Researcher: The binder covers a patch of helix, strand and loop on a bacterial alpha-D-phosphohexomutase C-terminal domain-containing protein.

The target sequence is: MLNYSLFPSSGEINSKLDHPKAAIDRVFLAYEAAAENIDYTDGISMEFADWRFNLRSSNTEPVVRLNVESRGDEALMQEKITAILALLRG

The starting nanobody is: EVQLLESGGGEVQPGGSLRLSCAASGFTFSDYIMHWYRQAPGKQREWVSTIRRGGKTNYAESVKGRFTISRDNAKNTLYLQMSSLRAEDTAVYYCARSEGVFNSDYVWGQGTLVTVKP

This is the structural model for those sequences.
């Protein structure tokens, strides 16, 4: 079974940001109310009906790492990548 | 002043149960996301469970099915019902209120020790 065709995935997208923690907080506030599930084990992960993301940061580097996946919907995944990257850059 | 005070920790046998409480004051309790975290000796603090403003709950995989988070907004109290306790659950348990994602933005209690003896 090809996971790509069923669950398109961005892989790890890295962004260098001046204020990584504040950037992640902006994304959290934008999506928290709509999330079906939230997991704080490794940064922040949120799940929705047809897509999910994870955001992480390093305490030692000004880098935020984003992963986005969708349920068989490449366009949805790309839409959410674009929206989340815009929030991160603020 | 925002304050969180945990209680209910103690010693228990494997397979046993404990109920932790966290008394909150100094803020409108029902407006906030509340969490339990824990820290075992020599390890980093780890997330255990969250209850959101509307009561929706979230759990770390290691405790799912064994722990139940709840809140009583009338009493400004957060709870953690722990069941089927294991040696690896031994830790100091911390109540937390968050405004953001990161620990530096949290308000923390002082913790309550749970020891699961073999």
């Amino acid at each position: 079974m090809l996971n790509y065709s069923l669950f398109p995935s961005s892989g790890e997208i890295n962004s260098k940001l001046d204020h990584p923690k504040a950037a992640i907080d902006r994304v959290f506030l934008a999506y928290e109310a709509a999330a079906e599930n939230i997991d704080y084990t490794d940064g922040i992960s949120m799940e929705f009906a047809d897509w999910r993301f994870n955001l992480r940061s390093s305490n030692t580097e000004p880098v935020v790492r984003l992963n986005v996946e969708s349920r068989g919907d490449e366009a949805l995944m790309q839409e959410k990548i674009t929206a989340i990257l815009a929030l991160l850059r603020g | 002043e925002v304050q969180l005070l945990e209680s209910g920790g103690g010693e228990v046998q494997p397979g046993g149960s404990l109920r932790l409480s966290c008394a909150a004051s100094g803020f409108t309790f029902s407006d906030y996301i509340m969490h339990w975290y824990r820290q075992a000796p020599g390890k980093q603090r780890e997330w255990v469970s969250t209850i959101r403003r509307g009561g929706k709950t979230n759990y770390a995989e290691s405790v799912k099915g064994r722990f139940t988070i709840s809140r009583d907004n009338a009493k400004n109290t957060l709870y953690l019902q722990m069941s089927s306790l294991r040696a690896e659950d031994t830790a100091v348990y911390y109540c937390a209120r968050s405004e953001g994602v990161f620990n530096s933005d949290y308000v923390w209690g002082q913790g309550t020790l749970v020891t699961v003896k073999p």

Modeller: That patch combines the target's hydrophobic I24, F28, I38, Y40 and I44 with its acidic D25, E32, E36 and D39. All structures and outcomes here are computed, not measured. Numbering runs sequentially along each chain, not by an antibody scheme.

Researcher: What does R53K/G100Y do to the binder?

Modeller: R53 in CDR2 forms a salt bridge with target E32, and G100 in CDR3 grazes target D25. The variant ranks far lower than the start. It has no reliable pose, and neither substitution can be blamed alone.

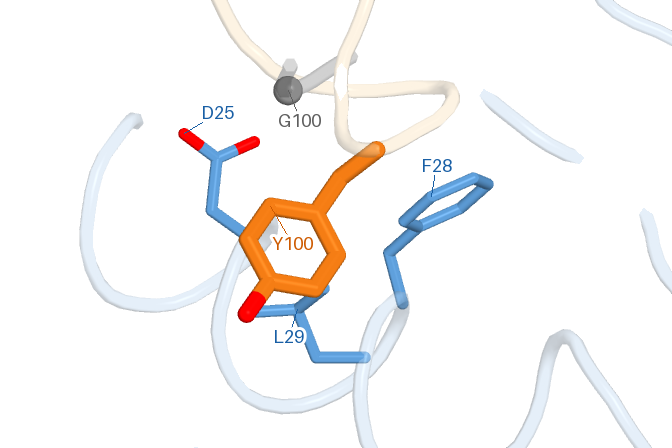
G100Y overlaid on the earlier pose, with the old residue gray, the new one orange, and target D25, F28 and L29 blue. Each close-up shows one of several predicted models, with close polar atoms joined by dashes; a bond that most other predictions lack is treated as absent in the text.

Researcher: And F102E, in CDR3?

Modeller: F102 rests against target K21, I24 and S57. The ranking is essentially unchanged, so the start remains the incumbent. Glutamate touches only K21, whose opposite charge may offset the lost packing.

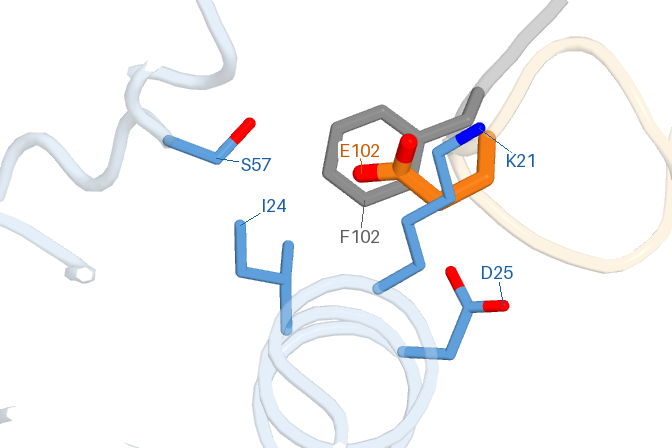
F102E with target K21, I24, D25 and S57.

Researcher: What about R52V/N58S in CDR2?

Modeller: R52 hydrogen-bonds to the target backbone at E32, A35 and E36, N58 bonds to target N37, and both contact target I38. This variant is predicted to bind far worse. Its placement is uncertain, but the shorter side chains plausibly cannot reach those partners.

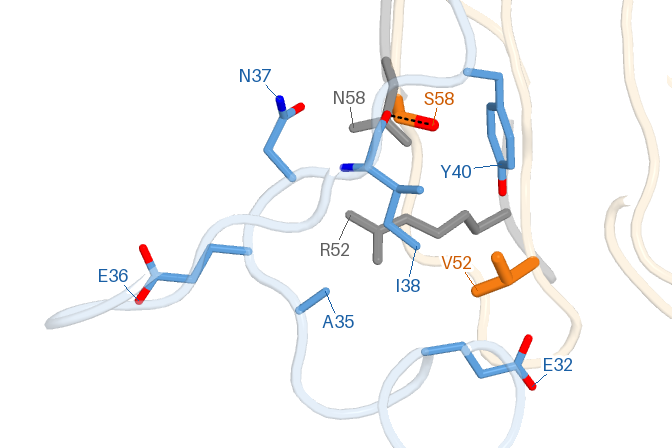
R52V/N58S with target E32, A35, E36, N37, I38 and Y40.

Researcher: How does S98G/E99V fare?

Modeller: Neither original CDR3 residue contacts the target consistently. The pair ranks higher and becomes the incumbent. V99 brushes target F28, G98 makes no stable contact, and binder K56 loses its bond to the target's E36 backbone. These contacts do not explain the gain.

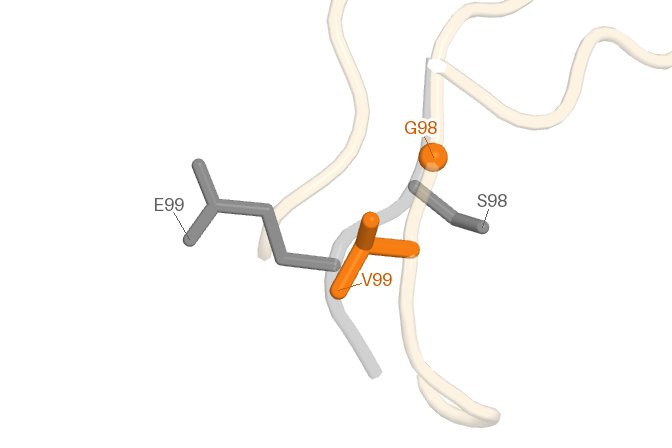
S98G/E99V, with no target residue close enough to draw.

Researcher: What happens with K56Y?

Modeller: K56 in CDR2 hydrogen-bonds to the backbone of target A35 and lies against E36. Predicted binding is far worse. No dependable pose emerges, though a flexible, positive lysine probably suits this acidic edge better than a bulky ring.

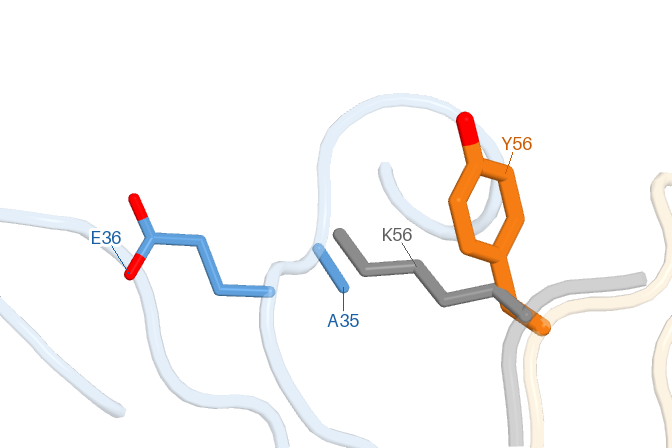
K56Y with target A35 and E36.

Researcher: And R53Y, replacing the arginine that pairs with target E32?

Modeller: It ranks lower. Tyrosine only skims E32. Binder R52 picks up a salt bridge to E32 and binder K56 bonds to the target's A33 backbone, but these apparently do not make up for the original charge pair.

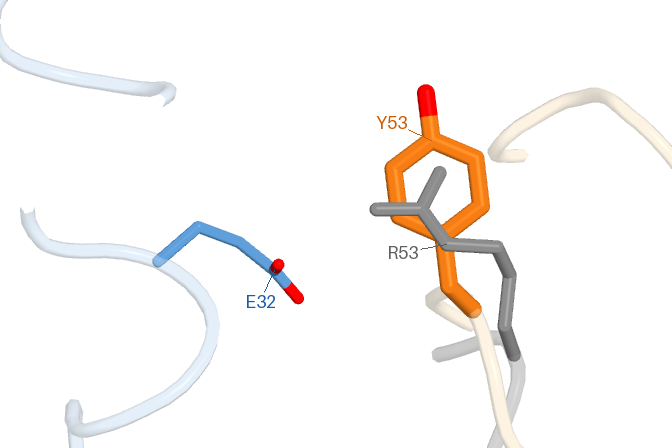
R53Y with target E32.

Researcher: V99E restores the starting residue where valine brushes target F28. What follows?

Modeller: The variant is predicted to bind better and is carried forward, although E99 has no consistent target contact. The incumbent now differs from the start only by S98G, which isolates that substitution as beneficial. Glycine may let CDR3 adopt a better-fitting shape.

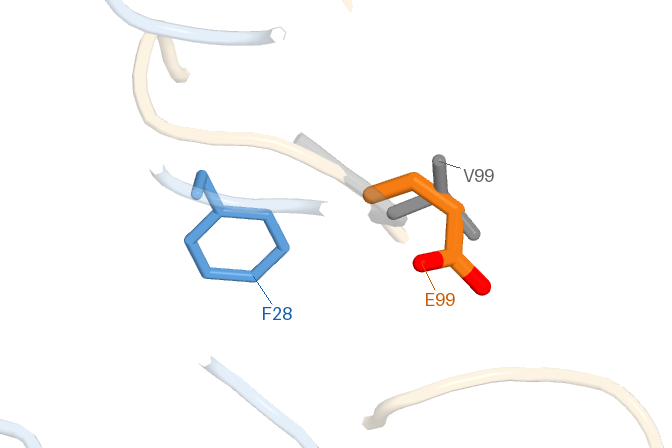
V99E with target F28.

Researcher: What does T50L do?

Modeller: T50 in CDR2 sits against target Y40. With leucine, the design ranks lower. L50 reaches both I38 and Y40 on the target, while binder V101 loses contact with target G43. The extra bulk may shift how the binder sits.

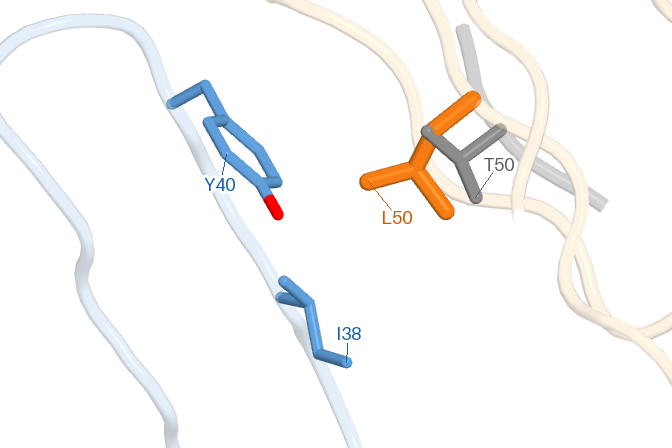
T50L with target I38 and Y40.

Researcher: How about F102Q?

Modeller: In the incumbent, F102 lies against target K21, I24 and D25. The variant ranks far lower. Glutamine keeps only K21, as glutamate did, but has no charge that might compensate. That explanation is tentative, since the two variants also differ at binder position 98.

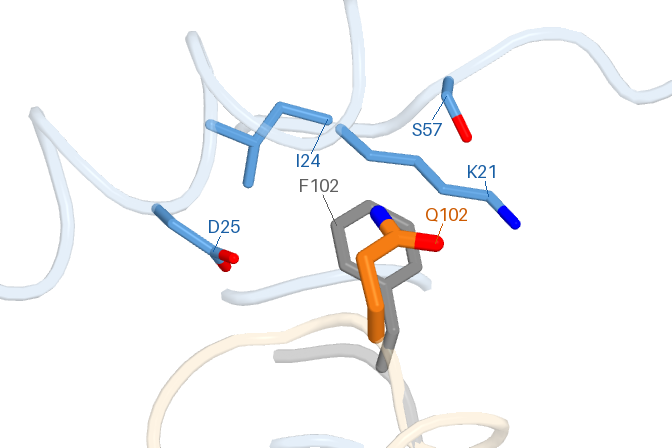
F102Q with target K21, I24, D25 and S57.

Researcher: And next door in CDR3, V101N?

Modeller: V101 nestles among target I24, F28, G43 and I44, and its backbone hydrogen-bonds to D25. The prediction is for far worse binding. The variant cannot be placed reliably, but burying a polar amide in this hydrophobic pocket is probably costly.

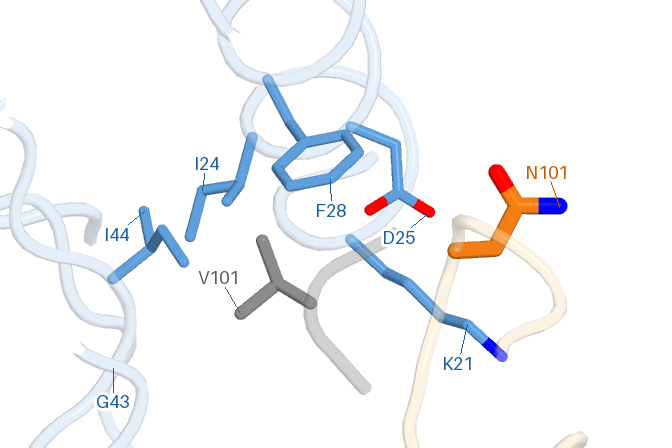
V101N overlaid on the earlier pose, with target K21, I24, D25, F28, G43 and I44.

Researcher: What does V101I do in the same pocket?

Modeller: It also ranks far lower. Isoleucine retains target I24, G43 and I44 but loses F28 and the backbone bond to D25. The pocket seems to select for size and shape as well as hydrophobicity.

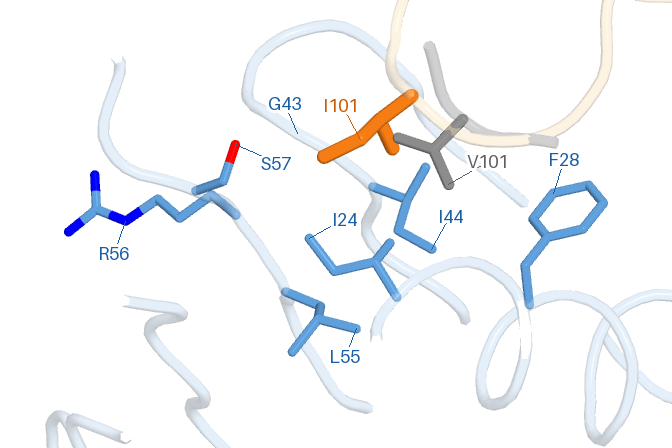
V101I with target I24, F28, G43, I44, L55, R56 and S57.

Researcher: What about G100Y/F102L, on either side of that valine?

Modeller: G100 lightly touches target D25, F28 and Y40, while F102 covers K21, I24 and D25. The pair is predicted to bind far worse. Y100 meets target D25, L102 meets I24 and S57, and binder V101 loses its D25 bond and G43 contact. Either substitution could be unseating the loop.

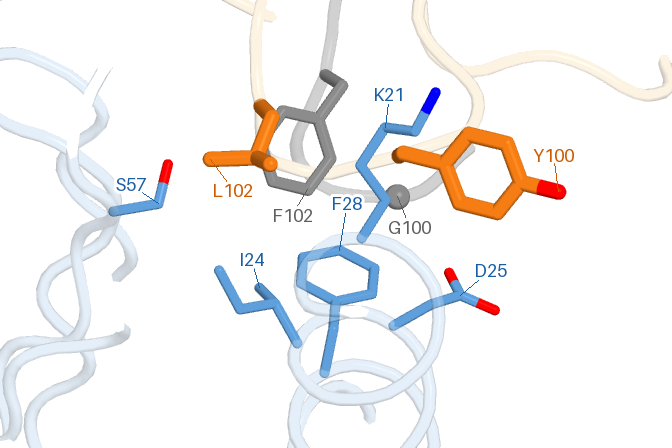
G100Y/F102L with target K21, I24, D25, F28 and S57.

Researcher: How does N58Y compare?

Modeller: N58 hydrogen-bonds to target N37 and leans on I38. The variant ranks far below the incumbent, without a trustworthy pose. Tyrosine may be too long to reproduce the small amide's hydrogen bond.

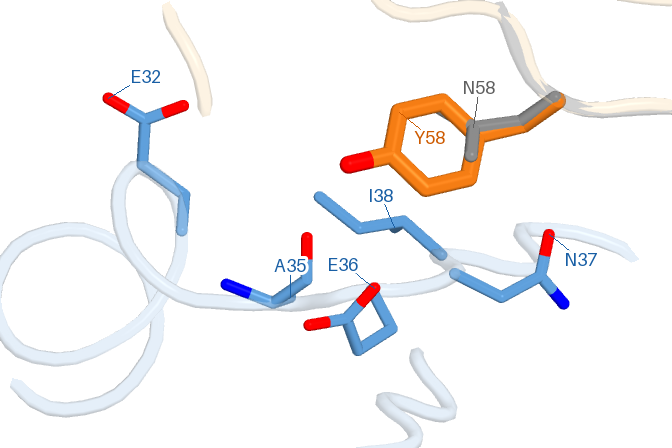
N58Y overlaid on the earlier pose, with target E32, A35, E36, N37 and I38.

Researcher: And R53E/F102L?

Modeller: R53 pairs with target E32, and F102 contacts target K21, I24 and D25. Modelled binding is far worse, and the pose is unresolved. Glutamate would be expected to repel E32, but its effect cannot be separated from the leucine's.

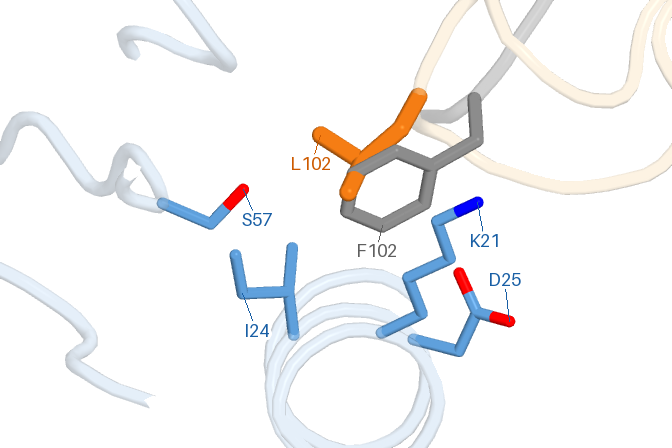
F102L with target K21, I24, D25 and S57.

Researcher: What comes of K56D/F102M?

Modeller: K56 meets target A35 and E36, and F102 has the same partners as before. This variant ranks far lower. With no credible pose, an acid near target E36 and the loss of the aromatic ring both remain possible causes.

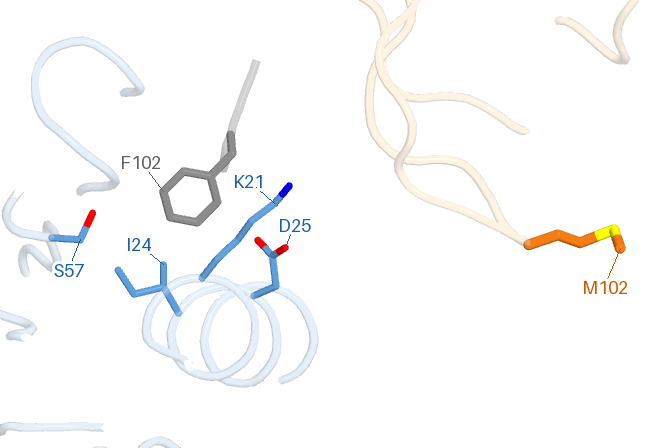
F102M overlaid on the earlier pose, with target K21, I24, D25 and S57.

Researcher: What about I33F in CDR1?

Modeller: I33 rests on target F28. The variant is predicted to bind better and becomes the incumbent. F33 keeps that partner, while binder V101 loses its contact with target G43. Two aromatic rings may simply fit together more favorably.

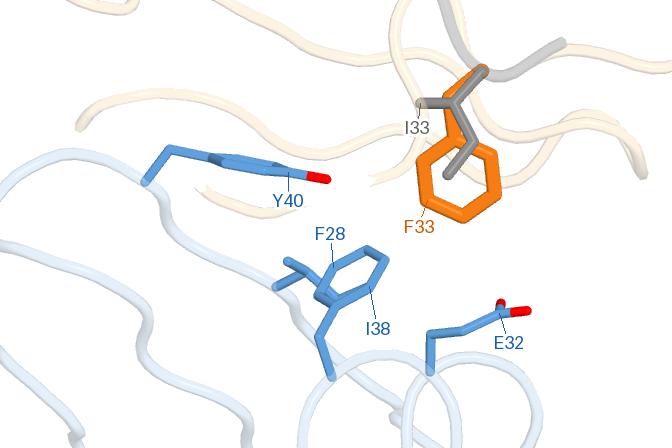
I33F with target F28, E32, I38 and Y40.

Researcher: And H35W/Y106I?

Modeller: H35 in CDR1 sits against target Y40, which Y106 in CDR3 just reaches. The pair ranks far lower. W35 still meets Y40, but I106 has no stable contact. Binder T50 loses target Y40, R52 loses its bond to A35, and F102 loses D25, suggesting that one or both substitutions disturb the wider interface.

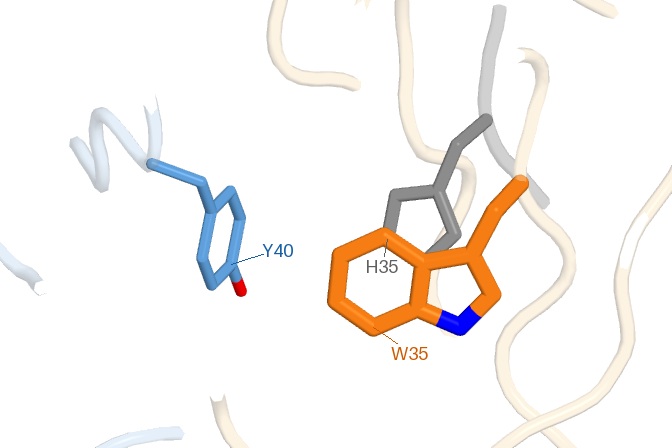
H35W with target Y40.

Researcher: Which design comes out best overall?

Modeller: The one carrying I33F/S98G. It ranks far higher than the start, with moderate confidence in its predicted interface.

Its sequence is: EVQLLESGGGEVQPGGSLRLSCAASGFTFSDYFMHWYRQAPGKQREWVSTIRRGGKTNYAESVKGRFTISRDNAKNTLYLQMSSLRAEDTAVYYCARGEGVFNSDYVWGQGTLVTVKP

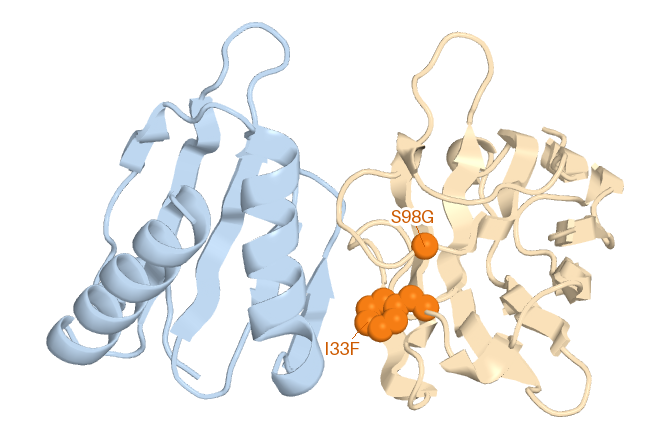
The final complex, with the target pale blue, the binder pale orange, and I33F/S98G as orange spheres.

Researcher: What does this target want from a binder?

Modeller: The predictions favor closely fitted hydrophobic contacts: phenylalanine at binder position 33 against target F28, and valine at 101 among target I24, F28 and I44. Phenylalanine suits 102, although glutamate is tolerated in the starting design. Glycine at 98 helps, perhaps through loop shape.

Along the acidic edge, they favor binder R52 for backbone hydrogen bonds, R53 for the salt bridge to target E32, and N58 for the bond to target N37. Binder K56 also seems worth keeping, though it is not among the final design's main contacts. Binder H35, W47 and T50 surround target Y40.

They disfavor leucine at binder position 50, tyrosine at 53, 56 or 58, a polar or larger side chain at 101, and glutamine at 102. Extra bulk ranks higher at 33, but elsewhere it tends to cost contacts the binder already has.